Designing an antibody Fv against a bacterial coiled-coil protein

A lone tryptophan stands out in the mostly helical binding site of the target, a bacterial coiled coil domain-containing protein. All structures and outcomes below are a model's predictions, plausible but untested by measurement.

Target: MSDKELYRQKRQAQLDEWRAEVDKLKARASGASANTQLEMNKKIKSLESKIEEGKAKLSELSDASDDAWESLKDGVESAWDTLKSSVGDAAAKFKK

Starting design: VH: QVQLVQSGAEVKKPGASVKVSCKASGYTFTFYIIHWVRQAPGQGLEWMGRIKANDGDTKYAPRLQDRVTMTRDTSTSTVYMELSSLRSEDTAVYYCAREPLWILGDIEYWGQGTTVTVSS VL: DVVMTQSPLSLPVTLGQPASISCKSSQSLLDDDGFKYLNWFQQRPGQSPRRLIYEGFIRSSGVPDRFSGSGSGTDFTLKISRVEAEDVGVYYCMQTLQLPLTFGQGTRLEIK

Predicted complex (target, then binder):
């Protein structure tokens, strides 16, 4: 398996993980109070947008030639850093 | 896919220590909490403690806090639980279980369990 | 500590019939945001616990729709609309409102 395909598979698995977590947030939001639902839905929409941006960057990298793909890694890594930061900020609010 | 794979069964004598590992894969390790829960033969489930994978912060059950230590290694995505001064009542299956930091109460994935037998 | 009390502790059920398990907590598991800190687990013989329900009512992925959770505050119920042979095992409720996490005593479901 090429280095490109190993990288792509790893990042795709992370997108799948985050999609699954967003789906859980949606399910949880349906049981929350009305004000909490509104706030959660706004955060969910923001996370979904960032997931779509990451998916688009990874697709662009996947479509590149084996010689050109490494130049696109910076765009993928930047999208991932944005997603991680957004998830980390939400996680920092839980103090249990 | 999310997996929590625990170390193999252990047989120990009273007074010894045991260290059980729980290796995580298929997810972003540092975004989760790992709980340890044990089950004595024919008994219910008892929470032992938890560790946050991001910073190593721990909380232990009061009845065990003098004997239990939990650590993690982010480079190997592995959590360890060590129980010292073992007694026969510590004979149990020991489980690790995962909770997300951002969705409290979402404890879905469990390790396969590690049987620890304490006998003279 | 939050005390979790299940009933019944033993539940023999005829195949195809409904089953109902009660879980009561010593304090409310509902917070100001409307979240319910109650999970239900199934443990088949020789296996790790499998989560069926979280948030008191949300079915986990891959759990058949014959399983449902309801309740709020201190009183929660797990229902199986039609018991199948594969449902044999021990069922636990667990609260996640505060540490230590605490479990009900378990309900052993058997086919009579």
């Amino acid at each position: 398996m090429s280095d490109k395909e190993l990288y792509r598979q790893k990042r795709q698995a992370q997108l799948d993980e985050w999609r699954a977590e967003v789906d859980k947030l949606k399910a949880r939001a349906s049981g929350a109070s009305a004000n909490t639902q509104l706030e959660m839905n706004k955060k969910i929409k923001s996370l979904e947008s960032k997931i779509e941006e990451g998916k688009a960057k990874l697709s662009e990298l996947s479509d590149a030639s084996d010689d050109a793909w490494e130049s696109l890694k910076d765009g993928v890594e930047s999208a991932w850093d944005t997603l991680k930061s957004s998830v980390g900020d939400a996680a920092a609010k839980f103090k249990k | 896919q999310v997996q929590l794979v625990q170390s193999g069964a252990e047989v120990k004598k009273p007074g010894a220590s045991v260290k059980v590992s729980c290796k995580a894969s298929g997810y972003t390790f540092t975004f989760y909490i790992i709980h340890w829960v044990r089950q004595a033969p024919g008994q219910g489930l008892e929470w032992m403690g938890r560790i946050k994978a991001n910073d190593g912060d721990t909380k232990y059950a009061p009845r065990l806090q003098d004997r239990v230590t939990m650590t993690r290694d982010t480079s190997t995505s592995t959590v360890y639980m060590e129980l010292s001064s073992l007694r026969s009542e510590d004979t149990a299956v020991y489980y690790c279980a995962r909770e997300p930091l951002w969705i409290l109460g979402d404890i879905e994935y469990w390790g396969q369990g590690t049987t620890v037998t304490v006998s003279s | 500590d939050v005390v979790m009390t299940q009933s019944p502790l033993s539940l023999p059920v005829t195949l195809g019939q409904p089953a109902s398990i009660s879980c009561k907590s010593s304090q409310s598991l509902l917070d100001d945001d409307g979240f319910k800190y109650l999970n239900w687990f199934q443990q088949r013989p020789g296996q790790s616990p499998r989560r069926l329900i979280y948030e008191g009512f949300i079915r986990s992925s891959g759990v058949p729709d014959r399983f449902s959770g309801s309740g709020s505050g201190t009183d929660f119920t797990l229902k199986i609309s039609r018991v199948e042979a594969e449902d044999v095992g021990v069922y636990y409720c667990m609260q996640t409102l505060q540490l230590p996490l605490t479990f009900g005593q378990g309900t052993r479901l058997e086919i009579k």

Numbering is sequential along each chain. Binder residues are marked VH or VL, and unmarked residues are the target's. Each trial modifies the incumbent, the best design so far, and replacements carry forward only where stated.

1. Problem: VH Trp102 packs against Glu21, Val87 and Ala91, and VL Phe35 against Arg28, Ala32, Thr36 and Met40. Would VH W102M + VL F35D be a predicted gain or loss for binding? Solution: A large loss. No reliable complex emerges. Removing both rings probably sacrifices nonpolar packing, though their shares cannot be separated.

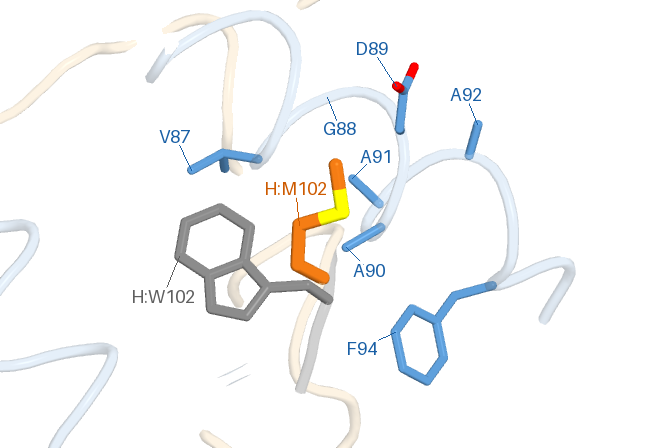
VH W102M overlaid on the incumbent near Val87 and Ala91, with the old side chain gray, the new orange and target residues blue. Here and below, any dashes link polar atoms that lie close in one sampled model; some don't hold up in repeat predictions, and the text doesn't count them.

2. Problem: In CDR-H3, VH Pro100 grazes Glu21, while VH Asp106 lies near Glu21 and salt-bridges Lys24. Does predicted binding rise after VH P100N + VH D106Y? Solution: No, it falls sharply. The binder's placement becomes uncertain, perhaps partly because tyrosine cannot balance the lysine's charge.

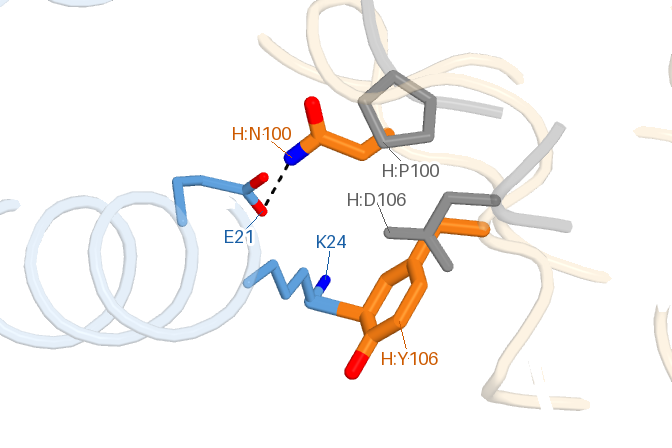
VH P100N + VH D106Y with Glu21 and Lys24.

3. Problem: VL Gly34 brushes Gly31, Ala32 and Ser33, and VL Leu97 just reaches Lys96. Quick check on VL G34Q + VL L97E: predicted gain, loss, or wash? Solution: Loss, a large one. Docking is unresolved. The VL loop may need glycine's smallness or flexibility.

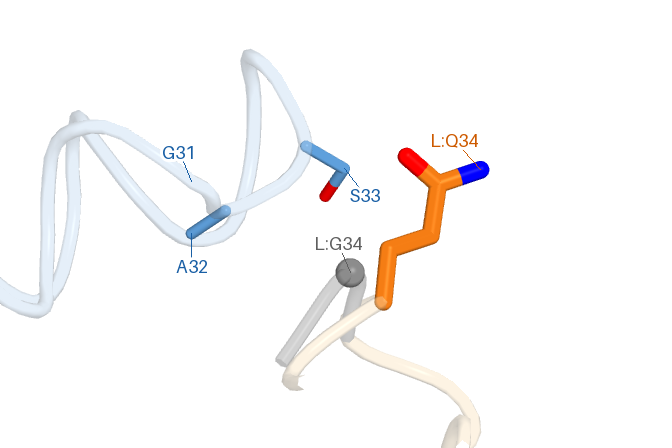
VL G34Q beside Gly31, Ala32 and Ser33.

4. Problem: VH Thr28 hydrogen-bonds to Glu17, and VH Trp102 rests against Glu21, Val87 and Ala91. Would VH T28S + VH W102F be a modelled gain or loss? Solution: A loss. Both replacements are conservative, and no dependable structure explains the decline.

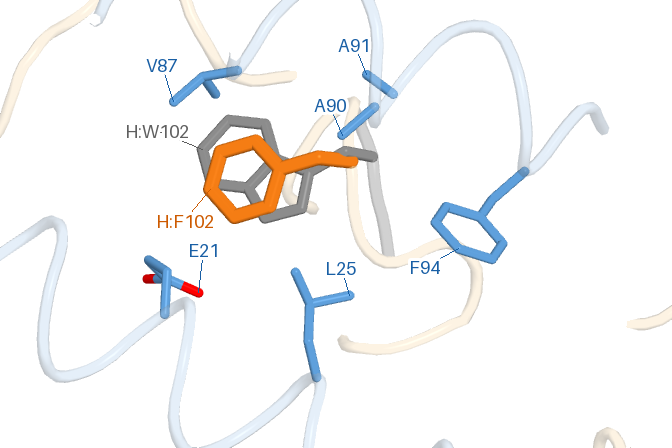
VH W102F among Glu21, Leu25, Val87 and Ala91.

5. Problem: VL Asp33 hydrogen-bonds to Ser33 and Thr36, while VH Trp102 spans Glu21, Val87 and Ala91. Does computed binding rise after VH W102F + VL D33N? Solution: No, it falls. The contacts are again uncertain. Phenylalanine may fit this incumbent's loop poorly, but neither trial isolates it.

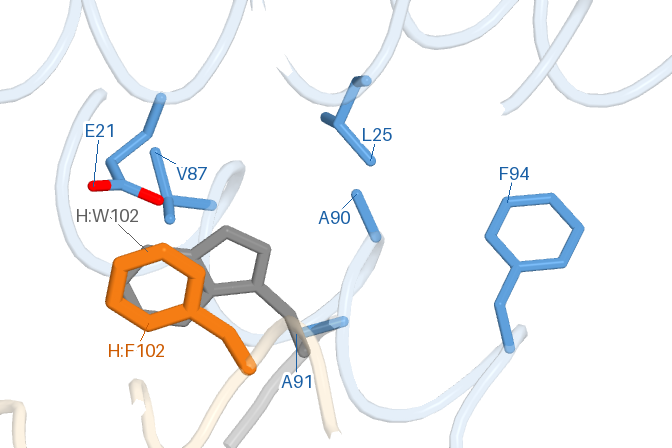
VH W102F facing Glu21, Val87, Ala90 and Ala91.

6. Problem: VH Leu104 touches Lys96 and makes a backbone hydrogen bond to Arg28; VL Leu97 skims Lys96. Is VH L104Y + VL L97W a predicted gain, loss, or wash? Solution: Wash, so the incumbent stays. Both rings lean on Lys96, possibly offsetting the lost Arg28 bond.

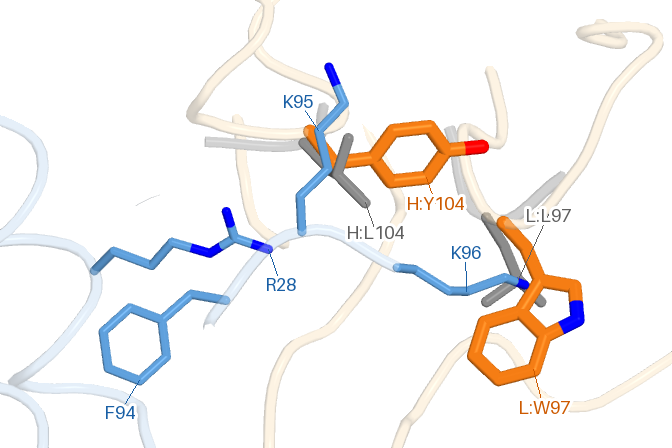
VH L104Y + VL L97W near Arg28 and Lys96.

7. Problem: VH Arg50 has no lasting target contact, whereas VH Glu108 salt-bridges Lys24. Would VH R50W + VH E108A be an expected gain or loss? Solution: A loss. No clear binding position appears. Deleting the salt bridge is a plausible cause, although the bulky tryptophan could contribute.

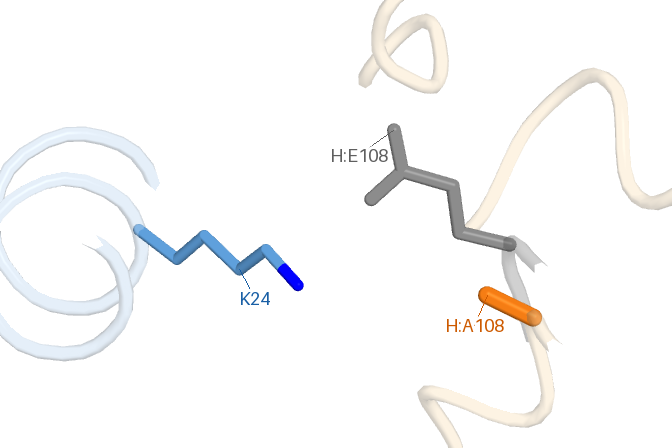
VH E108A beside Lys24.

8. Problem: VH Tyr27 lightly contacts Glu17, and VL Gly34 borders Gly31, Ala32 and Ser33. Does modelled binding rise after VH Y27K + VL G34L? Solution: No, it falls steeply. The complex is poorly defined. As in trial 3, a side chain replacing glycine may crowd the target's loop.

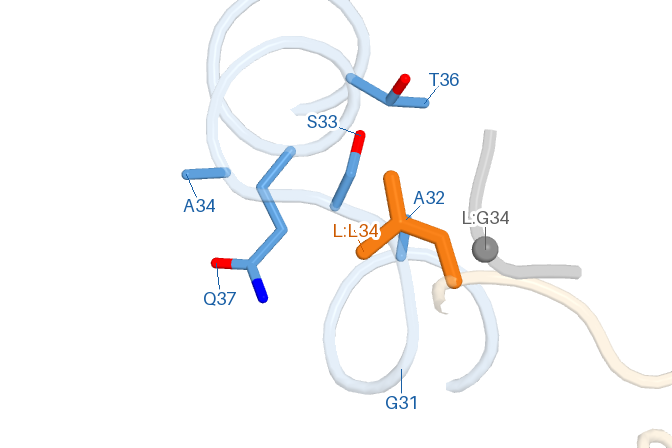
VL G34L overlaid on the incumbent near Gly31, Ala32 and Ser33.

9. Problem: VH Pro100 skirts Glu21, and VH Asp106 pairs with Lys24. Quick check on VH P100Y + VH D106Q: computed gain, loss, or wash? Solution: A heavy loss. The model cannot place the binder reliably. Lost charge, added bulk or both may unsettle CDR-H3.

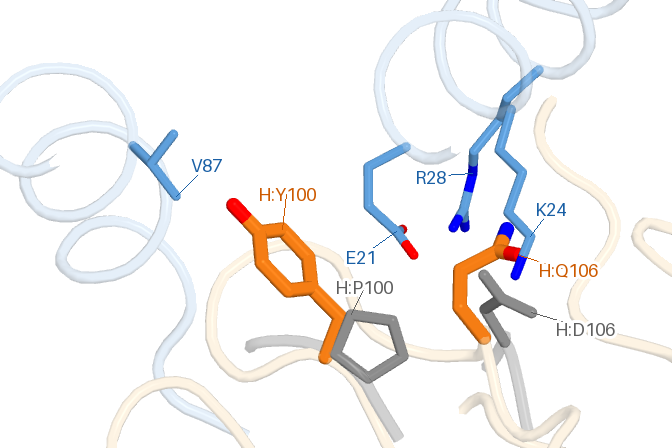
VH P100Y + VH D106Q overlaid on the incumbent near Glu21, Lys24 and Arg28.

10. Problem: VH Asp106 salt-bridges Lys24, and VL Tyr37 grazes Arg28 and Lys96. Would VH D106N + VL Y37F be a predicted gain or loss? Solution: A large loss. Docking is uncertain despite nearly unchanged side-chain shapes. With trials 2 and 9, this suggests the aspartate's charge matters, though it is never replaced alone.

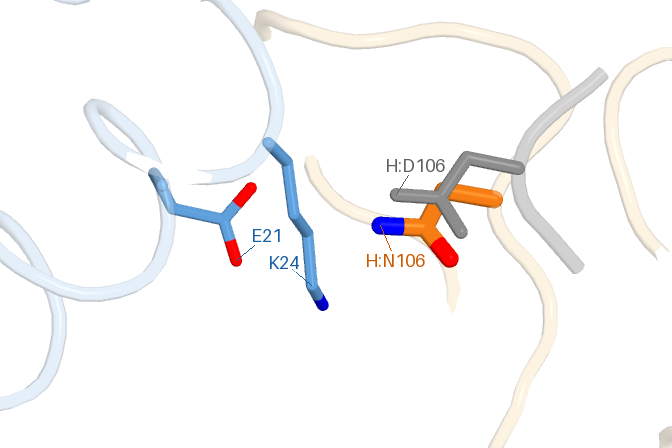
VH D106N with Glu21 and Lys24.

11. Problem: VH Pro100 brushes Glu21, while VH Leu104 contacts Arg28 and Lys96. Does predicted binding rise after VH P100T + VH L104A? Solution: Yes, it rises greatly, and both replacements enter the incumbent. VH Thr100 makes a backbone hydrogen bond to Lys95, and VH Ala104 bonds backbone to backbone with Lys96. VH Glu99 gains packing against Lys95, and VH Tyr32 and VH Leu101 against Glu21, while some contact with Leu25 and Val87 disappears. Removing proline's constraint and leucine's bulk may let CDR-H3 settle along the target's tail.

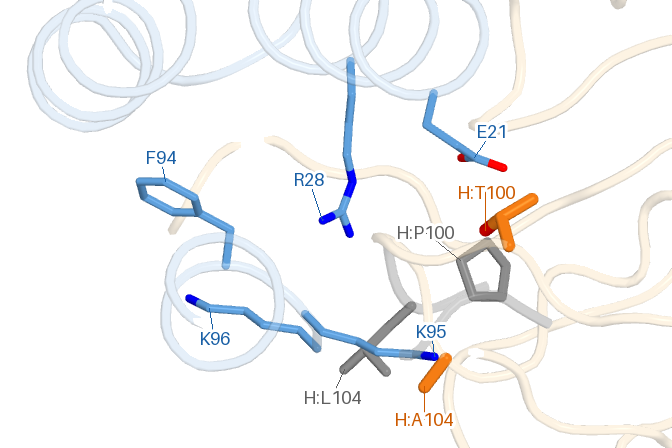
VH P100T + VH L104A among Glu21, Arg28, Lys95 and Lys96.

12. Problem: VH Arg98 salt-bridges Glu21 near the like-charged Lys24; VL Phe35 covers Arg28, Ala32, Thr36 and Met40. Is VH R98T + VL F35I a modelled gain, loss, or wash? Solution: A severe loss. Threonine makes no stable contact, isoleucine misses Thr36 and Met40, and VH Tyr32 releases Glu21. These losses apparently outweigh new contacts elsewhere.

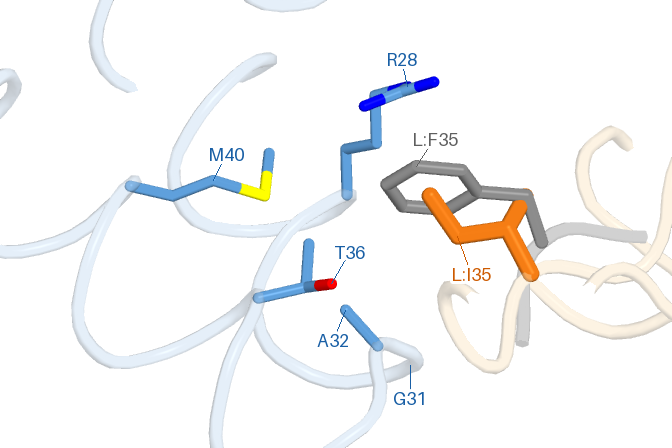
VL F35I with Arg28, Ala32, Thr36 and Met40.

13. Problem: VH Ala53 makes no consistent contact; VL Asp33 bonds to Ser33 and Thr36 and now salt-bridges Lys96. Would VH A53P + VL D33N be a computed gain or loss? Solution: Neither one, and the incumbent stands. Asparagine keeps the hydrogen bonds and bonds further to Ser33, perhaps compensating as Lys96 loses the salt bridge and its bond to VH Ala104.

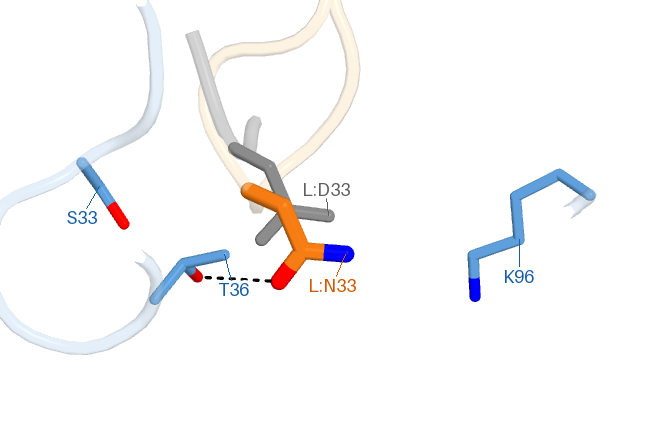
VL D33N near Ser33, Thr36 and Lys96.

14. Problem: VH Tyr32 hydrogen-bonds to Glu17 and Glu21, and VH Leu101 lies against Glu21. Does expected binding rise after VH Y32N + VH L101K? Solution: No, it falls sharply. No trustworthy arrangement results. Asparagine may be too short to span both glutamates, and lysine may be costly to bury even beside an acid.

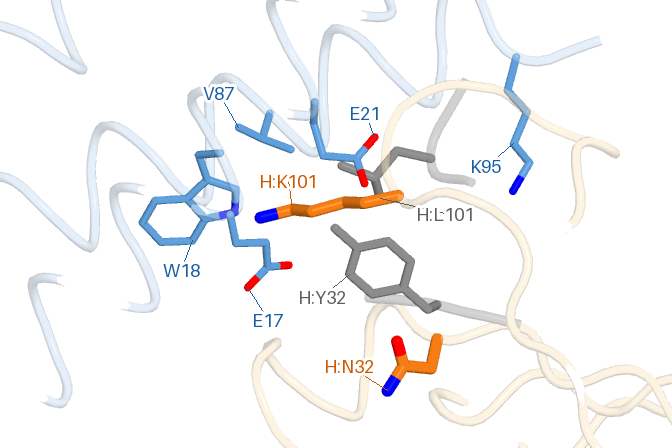
VH Y32N + VH L101K overlaid on the incumbent near Glu17, Trp18 and Glu21.

15. Problem: VL Gly34 skims Gly31 and Ser33, while VL Phe35 meets Arg28, Ala32, Thr36 and Met40. Quick check on VL G34E + VL F35L: predicted gain, loss, or wash? Solution: Loss. Glutamate finds no steady partner, leucine touches Lys96 instead, and VL Asp33 leaves Ser33 and Thr36. CDR-L1 seems to slip from its seat.

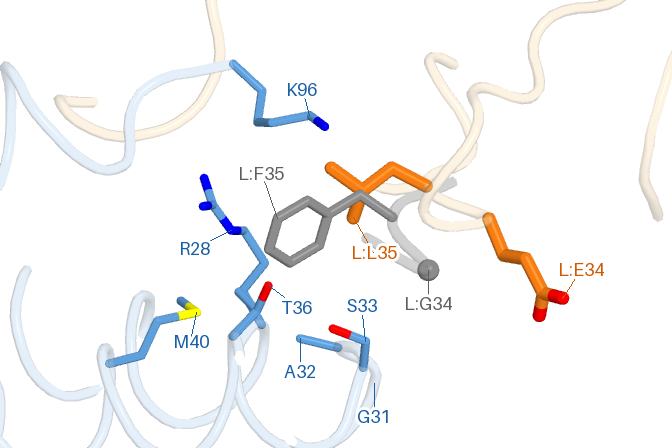
VL G34E + VL F35L with Arg28, Ser33, Met40 and Lys96.

16. Problem: VH Trp102 now packs against Glu21, Lys24, Leu25, Ala90 and Ala91 and hydrogen-bonds to Glu21 and Arg28; VH Ile107 lacks persistent target contact. Would VH W102F + VH I107L be a predicted gain or loss? Solution: A large gain, and both join the incumbent. Phenylalanine nestles among Glu21, Val22, Leu25, Val87, Ala90 and Ala91, while VH Leu107 stays off the interface. VH Leu101 adds backbone hydrogen bonds to Glu21 and Lys95, though VH Tyr32 loses its bond to Glu21. The smaller ring plausibly suits this largely nonpolar pocket. Given trials 4 and 5, any benefit may depend on the remodelled loop or the accompanying replacement.

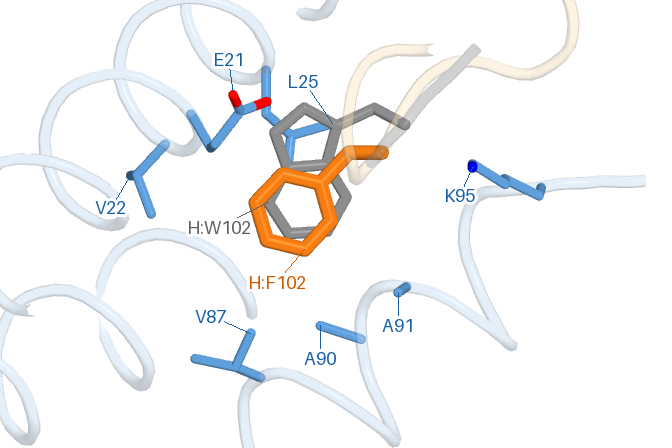
VH W102F among Val22, Leu25, Val87, Ala90 and Ala91.

17. Problem: VL Asp31 just reaches Lys96, and VL Phe35 rests on Arg28, Ala32, Thr36 and Met40. Does modelled binding rise after VL D31W + VL F35E? Solution: No, it falls steeply. Tryptophan finds no lasting contact, glutamate keeps only Arg28, now as a salt bridge, and VL Asp33 loses its hydrogen bonds to Ser33 and Thr36. A charge pair seems a poor substitute for the ring's broad packing.

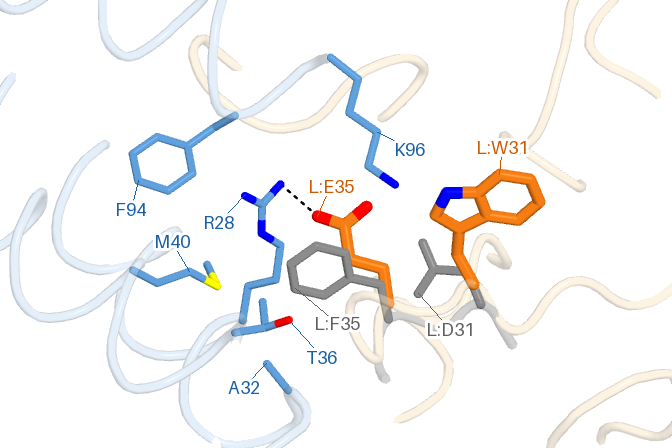
VL D31W + VL F35E near Arg28, Thr36, Met40 and Lys96.

The best design, from trial 16, carries VH P100T + VH W102F + VH L104A + VH I107L. It is predicted to bind far better than the start, with a confidently modelled interface.

Final design: VH: QVQLVQSGAEVKKPGASVKVSCKASGYTFTFYIIHWVRQAPGQGLEWMGRIKANDGDTKYAPRLQDRVTMTRDTSTSTVYMELSSLRSEDTAVYYCARETLFIAGDLEYWGQGTTVTVSS VL: DVVMTQSPLSLPVTLGQPASISCKSSQSLLDDDGFKYLNWFQQRPGQSPRRLIYEGFIRSSGVPDRFSGSGSGTDFTLKISRVEAEDVGVYYCMQTLQLPLTFGQGTRLEIK

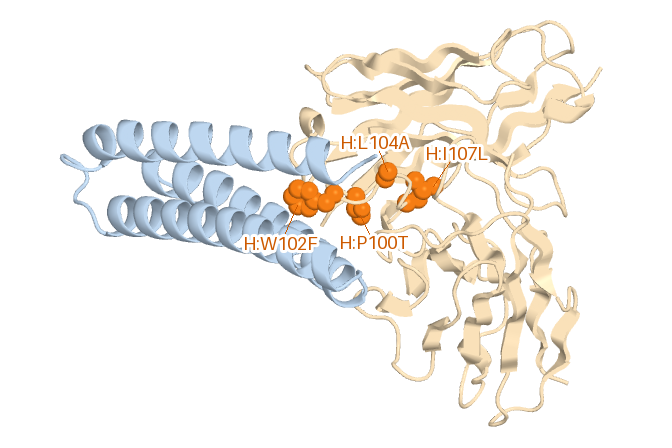
The final complex, with the target pale blue, the binder pale orange and side chains differing from the start as orange spheres.

The predictions favor an aromatic ring on each of two patches: VH Phe102 amid Val22, Leu25, Val87, Ala90 and Ala91, and VL Phe35 across Arg28, Ala32, Thr36 and Met40. VH Phe102 succeeds only in the company of VH Leu107 and the small VH Thr100 and VH Ala104, with the loop's backbone bonding to Glu21 and Lys95. Another ring, VH Phe31, covers Trp18 but is never varied.

Around these, they favor matched polar groups: VH Thr28 and VH Tyr32 for Glu17, VH Arg98 for Glu21, VH Glu108 for Lys24, and aspartate or asparagine at VL position 33 for Ser33 and Thr36. The untested VL Glu55 and VH Glu99 pair with Arg28 and Lys95, respectively.

They disfavor enlarging VL Gly34, removing the ring of VL Phe35 or VH Tyr32, and neutralizing VH Arg98, VH Glu108 or VH Asp106, although that aspartate is tested only in the starting design. Because every trial pairs two replacements, each single-position preference remains an inference.